The target is a DUF2300 domain-containing protein from an unclassified Methylobacter: MKRLKHTCSLCLWAFSAFTAGAWADPQEMPCQRNRLMEQWLDKQTPRWNRQLAVIDGFEAPGGIEICLAQSGSPRADYTANRIWLRYLDYEEDRRSLAHEYLHLAFKHSPRALDEAFIEATARQILEGDV

The starting binder is a nanobody: QVQLVESGGGLAQAGGSLRLSCAASGRTSSIDFVAWFRQPPGKEREFVAAGSWDGPLTYYADSVKGRFTISRDNAKNTVYLQMNSLKPEDTAVYYCAADRSPAFRGSDGFEYWGQGTQVTVSS

Co-folded model of the target and the binder:
């Protein structure tokens, strides 16, 4: 069962330390990059992109940074081309990465509204990953 | 500010039809896309159909493709969902949503939402 995501979890974790006007947008938090996961993604995307290129609305995302999420659900930042992961479980992190990659790849297509399409496609492209 | 009001829900028999309406008011120049979502009993909200406000773009979830048709009457600022060949699985609260954003993030990416209209399909 998928829940609506709340993006405000990062806003609450520093409640006592913040004052009005000094509060940064949560999407501007420093990205602690996971270079190993970025390298893994770089190995997958040539094959993923070949499979996806036949689907109307696909646009290959440019350089993606993979950031450690302190809390909350995995998510994509479409402005910065970032994917935030929790690093809780290797298999789950790879599924989350594929899922968020597809949201970036279809961000200008109404296909991204169809979570059943996203989930099915994520499972398909993960088959045979290295 | 945009307001969306759904209507046209109700009870239908399997195989029957209903037409939902989503009337938009306020700053409709803020709308590029309208989508229909539904929430079946005890399940997460799911995508049904989307269409561009001023263009020919349409997209349907596989579960409704060929049975449902999104359309619009821009003179009335109204989007319709024609629902044919209804099945008990189509029972849900149906919501319309509207957005100007060029990026689609599932239901979380839509700024404006209607109150929902109940559709019940009996077998």
């Amino acid at each position: 069962m998928k829940r609506l995501k709340h993006t405000c979890s990062l806003c609450l974790w520093a409640f006592s330390a913040f004052t009005a006007g000094a509060w940064a947008d949560p999407q501007e938090m420093p990205c602690q990059r996971n270079r190993l996961m970025e390298q893994w993604l770089d190995k997958q995307t040539p094959r993923w992109n070949r499979q996806l290129a036949v689907i109307d609305g696909f646009e290959a995302p440019g350089g993606i940074e993979i950031c450690l999420a302190q809390s909350g659900s995995p998510r994509a930042d479409y402005t910065a081309n970032r994917i935030w992961l929790r690093y809780l479980d290797y298999e789950e992190d790879r599924r989350s990465l594929a899922h968020e990659y597809l949201h970036l790849a279809f961000k200008h297509s109404p296909r991204a509204l169809d979570e059943a399409f996203i989930e099915a496609t994520a499972r398909q492209i993960l088959e045979g990953d290295v | 500010q945009v307001q969306l009001v759904e209507s046209g829900g109700g009870l239908a028999q399997a195989g029957g039809s209903l037409r939902l309406s989503c009337a938009a008011s306020g700053r409709t120049s803020s709308i590029d896309f309208v989508a229909w979502f539904r929430q079946p009993p005890g399940k997460e909200r799911e995508f049904v159909a989307a269409g561009s406000w001023d263009g020919p773009l349409t997209y349907y979830a596989d579960s409704v493709k060929g049975r449902f048709t999104i359309s619009r009457d821009n003179a009335k600022n109204t989007v319709y969902l024609q629902m044919n060949s209804l099945k008990p699985e189509d029972t849900a609260v149906y919501y319309c949503a509207a957005d100007r954003s060029p990026a689609f993030r599932g239901s979380d990416g839509f700024e404006y939402w209607g109150q929902g209209t109940q559709v019940t399909v009996s077998s």

The site centres on the target's stretch from Glu100 to Phe117, where helix and loop mix charged side chains with nonpolar ones such as Pro110 and Leu113. Arg75, Ala76, Tyr78 and a few basic N-terminal residues complete it.

Everything said here about structure and binding comes from a prediction model, with no laboratory measurement behind it. All substitutions are in the binder, and numbering runs sequentially along each chain instead of following an antibody scheme.

## Variant 1: position 104

The starting design has no reliable pose to read contacts from. What does phenylalanine 104 to isoleucine, in CDR3, do?

Result: It comes out behind in the prediction. Neither design docks convincingly, so contacts cannot explain why.

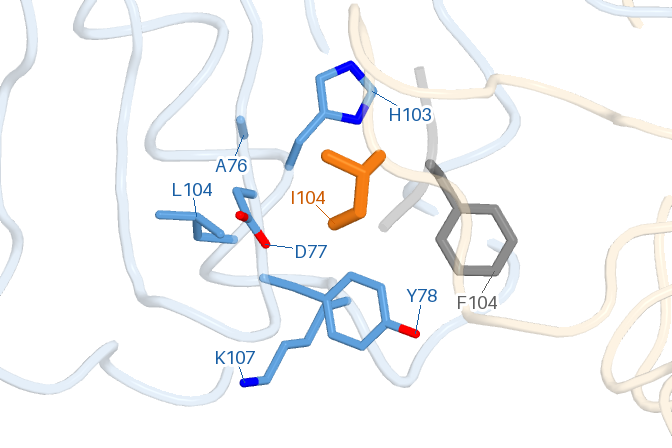
Phenylalanine 104 (gray, overlaid on the new pose) to isoleucine (orange), with target residues including Tyr78 and Lys107 in blue. Dashes in these pictures mark polar contacts in a single prediction; the discussion ignores those that don't recur across predictions.

## Variant 2: positions 33, 103 and 108

Still on the starting design, what about phenylalanine 33 to tryptophan in CDR1, with alanine 103 to tyrosine and aspartate 108 to asparagine in CDR3?

Result: This variant comes out ahead and becomes the current lead. Trp33 rests on target Pro110, and Tyr103 meets target Tyr78, Lys107 and His108, while Asn108 makes no lasting contact. Added aromatic surface probably helps, though no substitution is isolated.

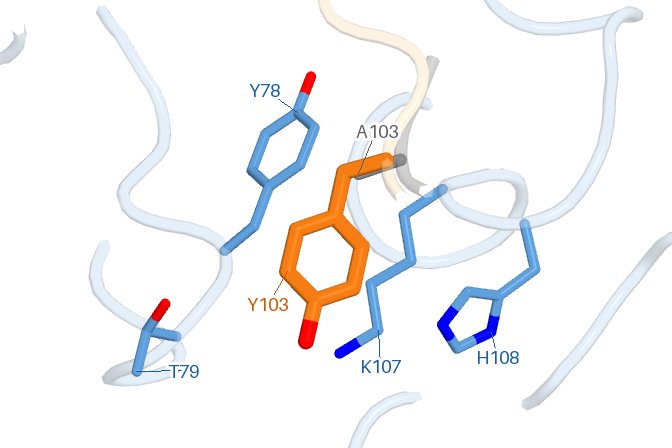
Alanine 103 to tyrosine, with target Tyr78, Lys107 and His108.

## Variant 3: positions 103 and 104

Beside the new Tyr103, binder Phe104 covers target His108, Ser109, Pro110 and Leu113, and its backbone hydrogen-bonds to target Tyr78 and Lys107. What follows from tyrosine 103 to arginine and phenylalanine 104 to glycine?

Result: The pair falls far behind, without a dependable pose. Losing two rings likely strips away much of the packing.

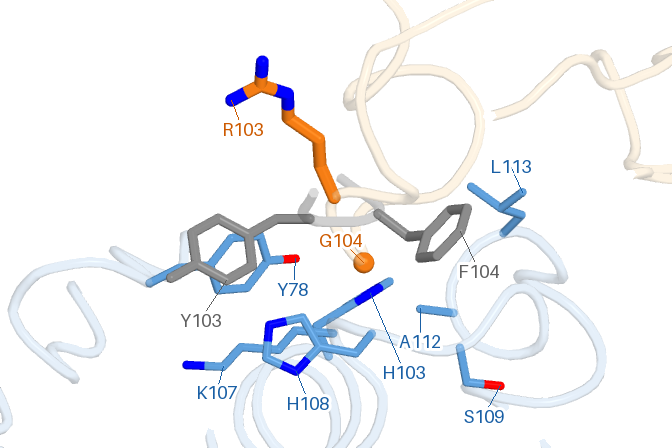
Arg103 and Gly104 replacing the aromatic pair, with target Tyr78, Lys107 and Leu113.

## Variant 4: positions 104, 108 and 110

Binder Phe104 and Phe110 share target Leu113, while Asn108 has no steady partner. How do phenylalanine 104 to methionine, asparagine 108 to proline and phenylalanine 110 to tryptophan fare?

Result: They come out far behind, and placement becomes uncertain. Altered packing or a proline-constrained loop could be responsible.

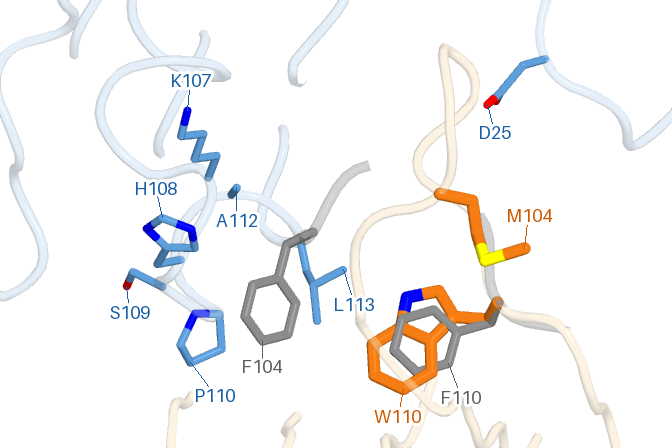
The Met104 and Trp110 substitutions on the earlier pose, with target Pro110 and Leu113.

## Variant 5: positions 59, 102 and 105

In CDR2, Tyr59 lies against target Pro110, Arg111 and Asp114, hydrogen-bonding to the last. Binder Pro102 grazes target Lys107 and His108, and Arg105 leans on target Tyr78. What about tyrosine 59 to phenylalanine, proline 102 to lysine and arginine 105 to histidine?

Result: The prediction puts this variant behind, with no trustworthy pose. Removing the hydroxyl that bonds to target Asp114 is one possible cause.

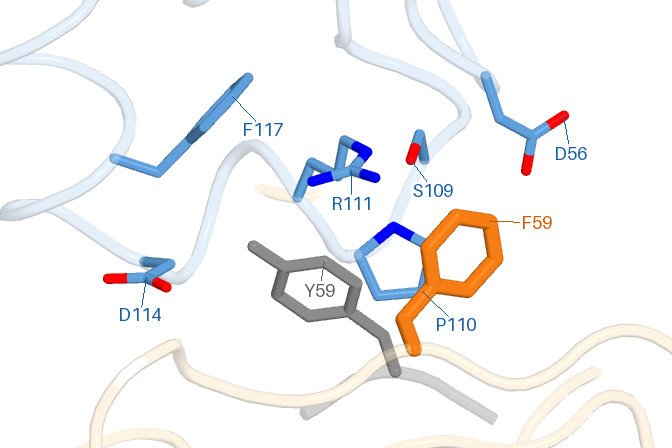
Tyrosine 59 to phenylalanine, with target Pro110, Arg111 and Asp114.

## Variant 6: position 110

Binder Phe110, in CDR3, presses on target Leu113. What does phenylalanine 110 to isoleucine change?

Result: It comes out far ahead and is carried forward as the current lead. Ile110 only brushes Leu113, but the pose shifts: binder Trp33 moves from target Pro110 to Leu113, and binder Leu57 picks up Pro110. The smaller side chain may give the other loops room to settle.

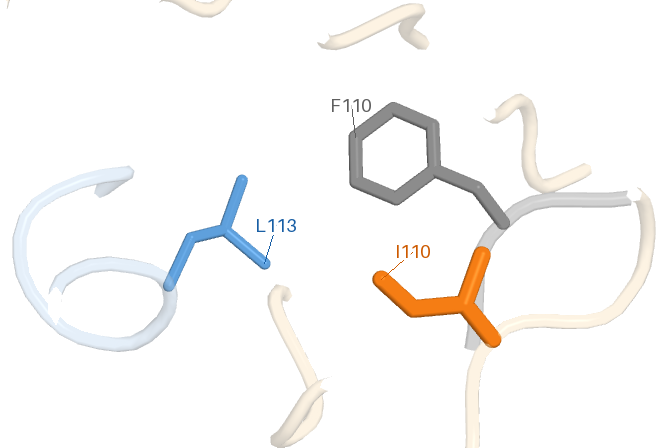
Phenylalanine 110 to isoleucine, with target Leu113.

## Variant 7: positions 103 and 104

Binder Tyr103 still touches target Tyr78, Lys107 and His108, and Phe104 still covers the patch from target His108 to Leu113. What happens with tyrosine 103 to serine and phenylalanine 104 to leucine?

Result: The variant lands far behind. In a shifted pose, Ser103 has no stable contact, Leu104 sits on target Asp77, and binder Leu57 leaves target Pro110. The smaller pair seems unable to hold CDR3 in place.

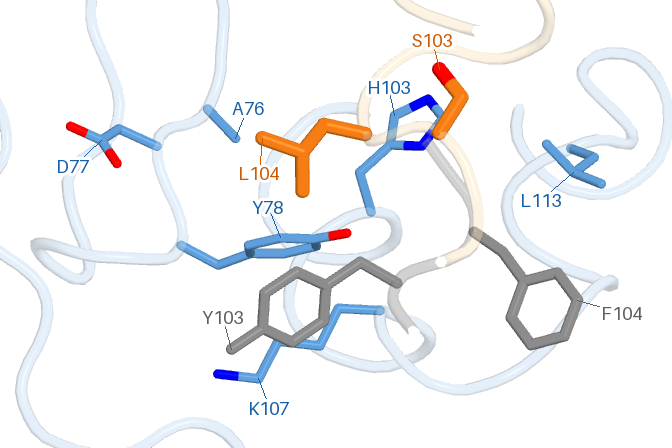
The Ser103 and Leu104 substitutions, old binder overlaid, with target Asp77 and Tyr78.

## Variant 8: positions 102 to 104

Binder Pro102 skims target Lys107 and His108, just before those two rings. How do proline 102 to isoleucine, tyrosine 103 to arginine and phenylalanine 104 to serine compare?

Result: They come out behind. All three new residues make only glancing contacts, each including target Tyr78, and binder Trp33 slides from target Leu113 back to Pro110. Lost aromatic packing is again a plausible reason.

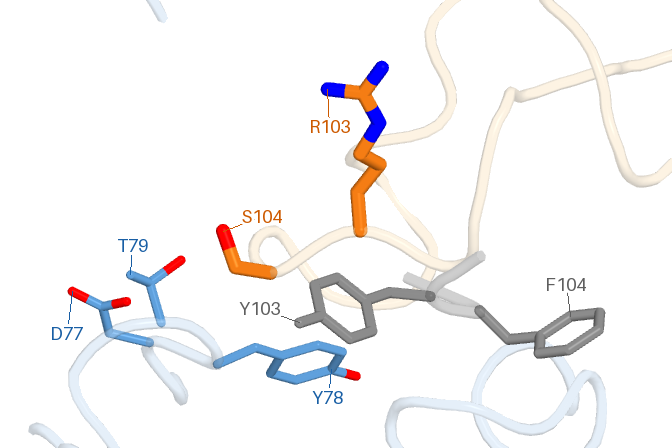
The Arg103 and Ser104 substitutions, old binder overlaid, with target Asp77, Tyr78 and Thr79.

## Variant 9: positions 33, 59 and 104

Between them, binder Trp33, Tyr59 and Phe104 cover target Pro110 and Leu113. What comes of tryptophan 33 to phenylalanine, tyrosine 59 to phenylalanine and phenylalanine 104 to arginine?

Result: Far behind in the prediction, this variant has no settled pose. A charge facing that largely nonpolar patch may contribute.

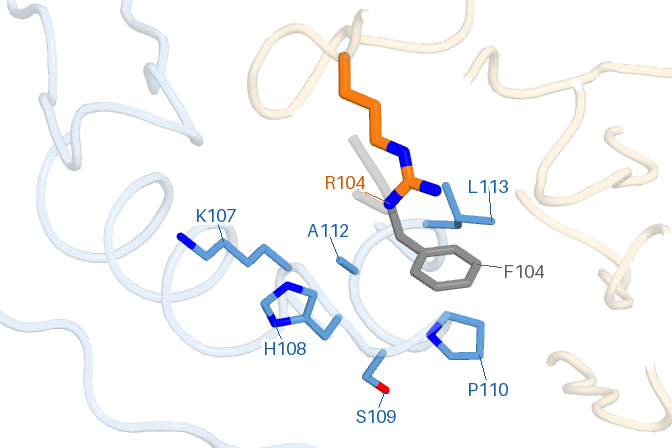
Phenylalanine 104 to arginine on the earlier pose, with target Pro110 and Leu113.

## Variant 10: positions 102 and 103

Binder Pro102 and Tyr103 both reach target Lys107 and His108, the proline only lightly. What about proline 102 to serine with tyrosine 103 to asparagine?

Result: This pair comes out behind and docks differently. Ser102 just reaches target Tyr78, and Asn103 finds no steady partner. A looser loop with less packing surface could explain it.

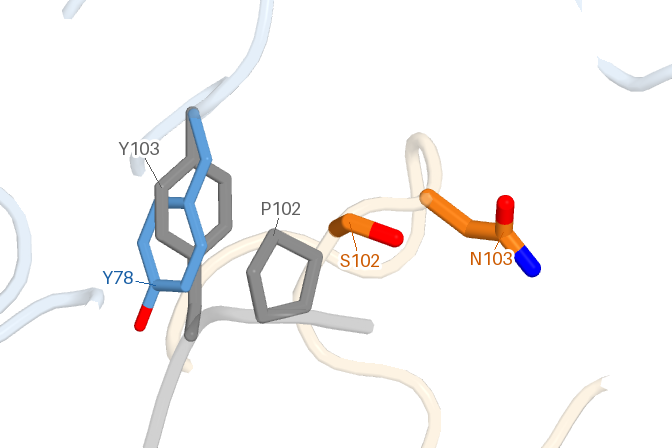
The Ser102 and Asn103 substitutions, old binder overlaid, with target Tyr78.

## Variant 11: position 104

Binder Phe104 lies on the patch around target Pro110 and pairs its backbone with target Lys107. What does phenylalanine 104 to tyrosine, which adds only a hydroxyl, do?

Result: It falls far behind. The binder adopts another pose, with Tyr104 against target His103 and hydrogen-bonded to target Glu115. The hydroxyl may suit the old patch poorly and favor a polar partner elsewhere.

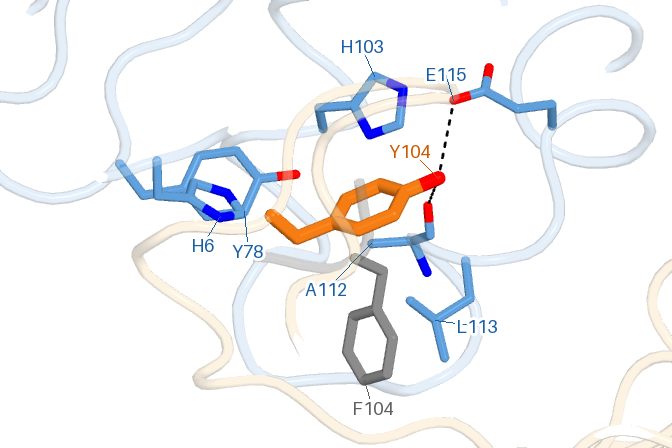
Phenylalanine 104 to tyrosine, old binder overlaid, with target His103 and Glu115.

## Variant 12: positions 59 and 103

Binder Tyr59 contacts target Pro110, Arg111 and Asp114, while Tyr103 sits by target Tyr78. How do tyrosine 59 to aspartate and tyrosine 103 to isoleucine fare?

Result: The prediction leaves them far behind, without a clear pose. Two rings are gone, and Asp59 might also repel target Asp114.

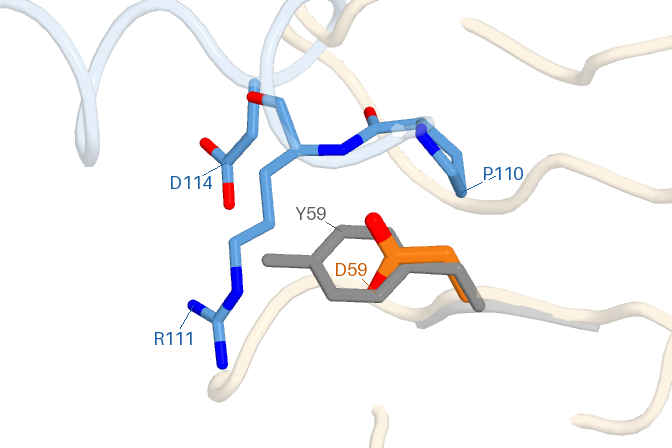
Tyrosine 59 to aspartate on the earlier pose, with target Pro110, Arg111 and Asp114.

## Variant 13: positions 59 and 104

Binder Tyr59 and Phe104 both rest on target Pro110. What follows from tyrosine 59 to leucine and phenylalanine 104 to glycine?

Result: The variant comes out far behind and cannot be placed reliably. Leucine lacks a flat ring and glycine has no side chain, so packing probably suffers.

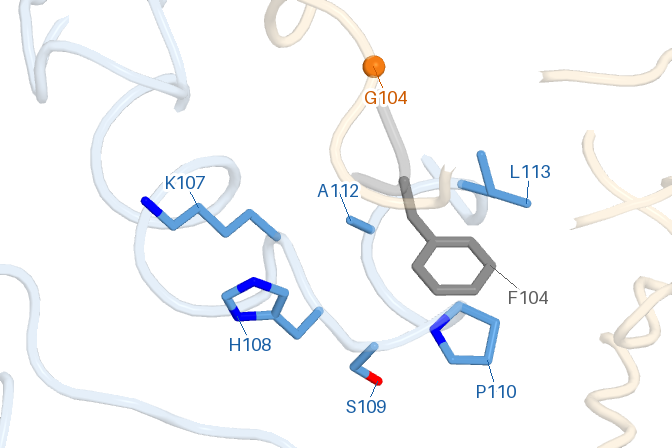
Phenylalanine 104 to glycine on the earlier pose, with target His108, Pro110 and Leu113.

## Variant 14: positions 50, 103 and 105

Ala50, in CDR2, lightly touches target Pro110 and Leu113, and binder Tyr103 and Arg105 share target Tyr78. What about alanine 50 to glutamate, tyrosine 103 to valine and arginine 105 to lysine?

Result: These land far behind, with no convincing pose. A carboxylate beside nonpolar residues could be costly, as could the missing ring.

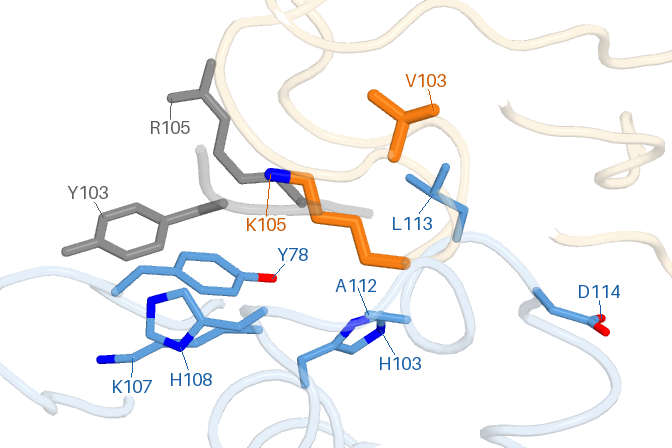
The Val103 and Lys105 substitutions on the earlier pose, with target Tyr78, Lys107 and His108.

## Variant 15: position 59

What does tyrosine 59 to asparagine do alone, where the ring meets target Pro110, Arg111 and Asp114?

Result: It comes out far behind, and the pose becomes unreliable. This isolates Tyr59 and suggests that a short polar side chain cannot replace its reach and surface.

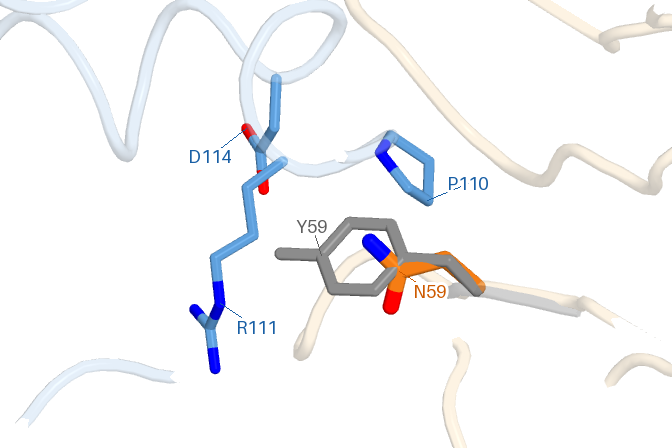
Tyrosine 59 to asparagine on the earlier pose, with target Pro110, Arg111 and Asp114.

## Variant 16: positions 59, 102 and 104

Binder Tyr59 and Phe104 meet target Pro110, and Pro102 grazes target Lys107. How do tyrosine 59 to phenylalanine, proline 102 to arginine and phenylalanine 104 to isoleucine compare?

Result: They finish far behind in the prediction. With no dependable pose, contacts cannot single out a cause.

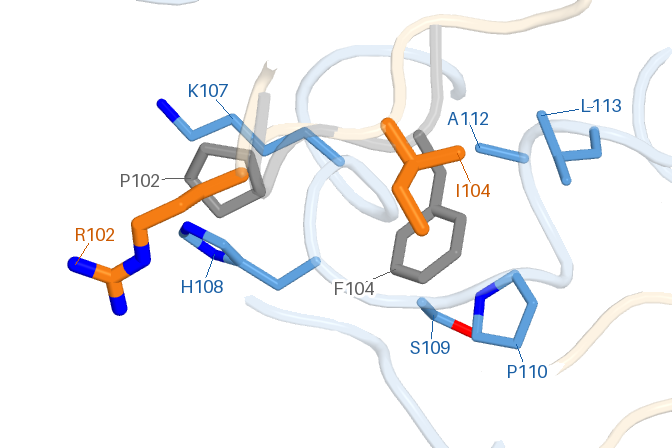
The Arg102 and Ile104 substitutions on the earlier pose, with target Lys107, His108 and Pro110.

## Variant 17: positions 104 and 105

Binder Phe104 covers target His108, Ser109, Pro110 and Leu113, and Arg105 rests on target Tyr78. What happens with phenylalanine 104 to tyrosine and arginine 105 to asparagine?

Result: The pair comes out ahead and becomes the current lead. In a shifted pose, Tyr104 lies against target Ala76, His103 and Lys107, hydrogen-bonds to Glu100 and the Ala76 backbone, and keeps its backbone bond to Lys107.

Binder Tyr103 takes over the patch Phe104 covered and adds its own backbone bond to target Lys107. Binder Pro102 replaces it against target Tyr78 and Lys107, while Asn105 stays on Tyr78. Since Tyr104 alone falls far behind, Asn105 appears to permit this rearrangement, though it is never tried alone.

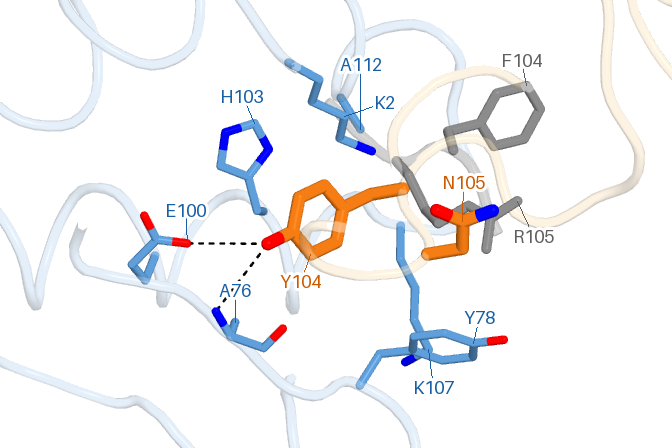
The Tyr104 and Asn105 substitutions, with target Ala76, Tyr78, Glu100, His103 and Lys107.

## What this target wants

The best design overall is variant 17, predicted far ahead of the start and carrying Trp33, Tyr103, Tyr104, Asn105, Asn108 and Ile110: QVQLVESGGGLAQAGGSLRLSCAASGRTSSIDWVAWFRQPPGKEREFVAAGSWDGPLTYYADSVKGRFTISRDNAKNTVYLQMNSLKPEDTAVYYCAADRSPYYNGSNGIEYWGQGTQVTVSS

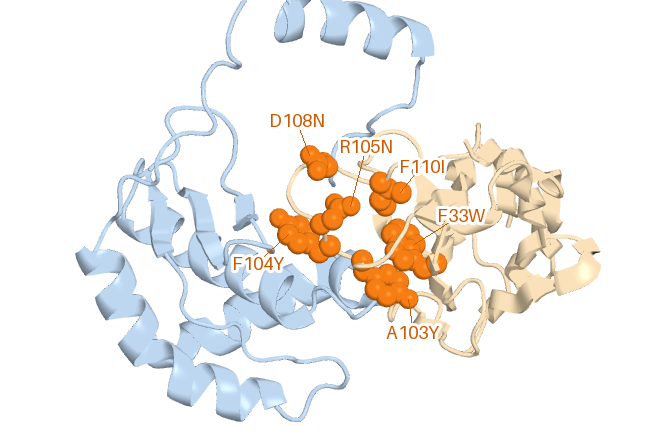
The final complex, with the target pale blue, the binder pale orange and side chains changed from the start as orange spheres.

The predictions favor aromatic and nonpolar cover for target Pro110 and Leu113, supplied by binder Trp33, Leu57, Tyr103 and framework Phe37 and Phe47. They also favor tyrosine at binder position 59, which spans target Pro110 and Arg111 and hydrogen-bonds to Asp114.

In CDR3, they favor rings at 103 and 104, with backbone bonds to target Lys107. Tyrosine at 104 comes out ahead only alongside Asn105, and isoleucine is preferred to phenylalanine at binder position 110.

The predictions argue against small, aliphatic or charged replacements at binder positions 59, 103 and 104, although most of that evidence comes from combined substitutions.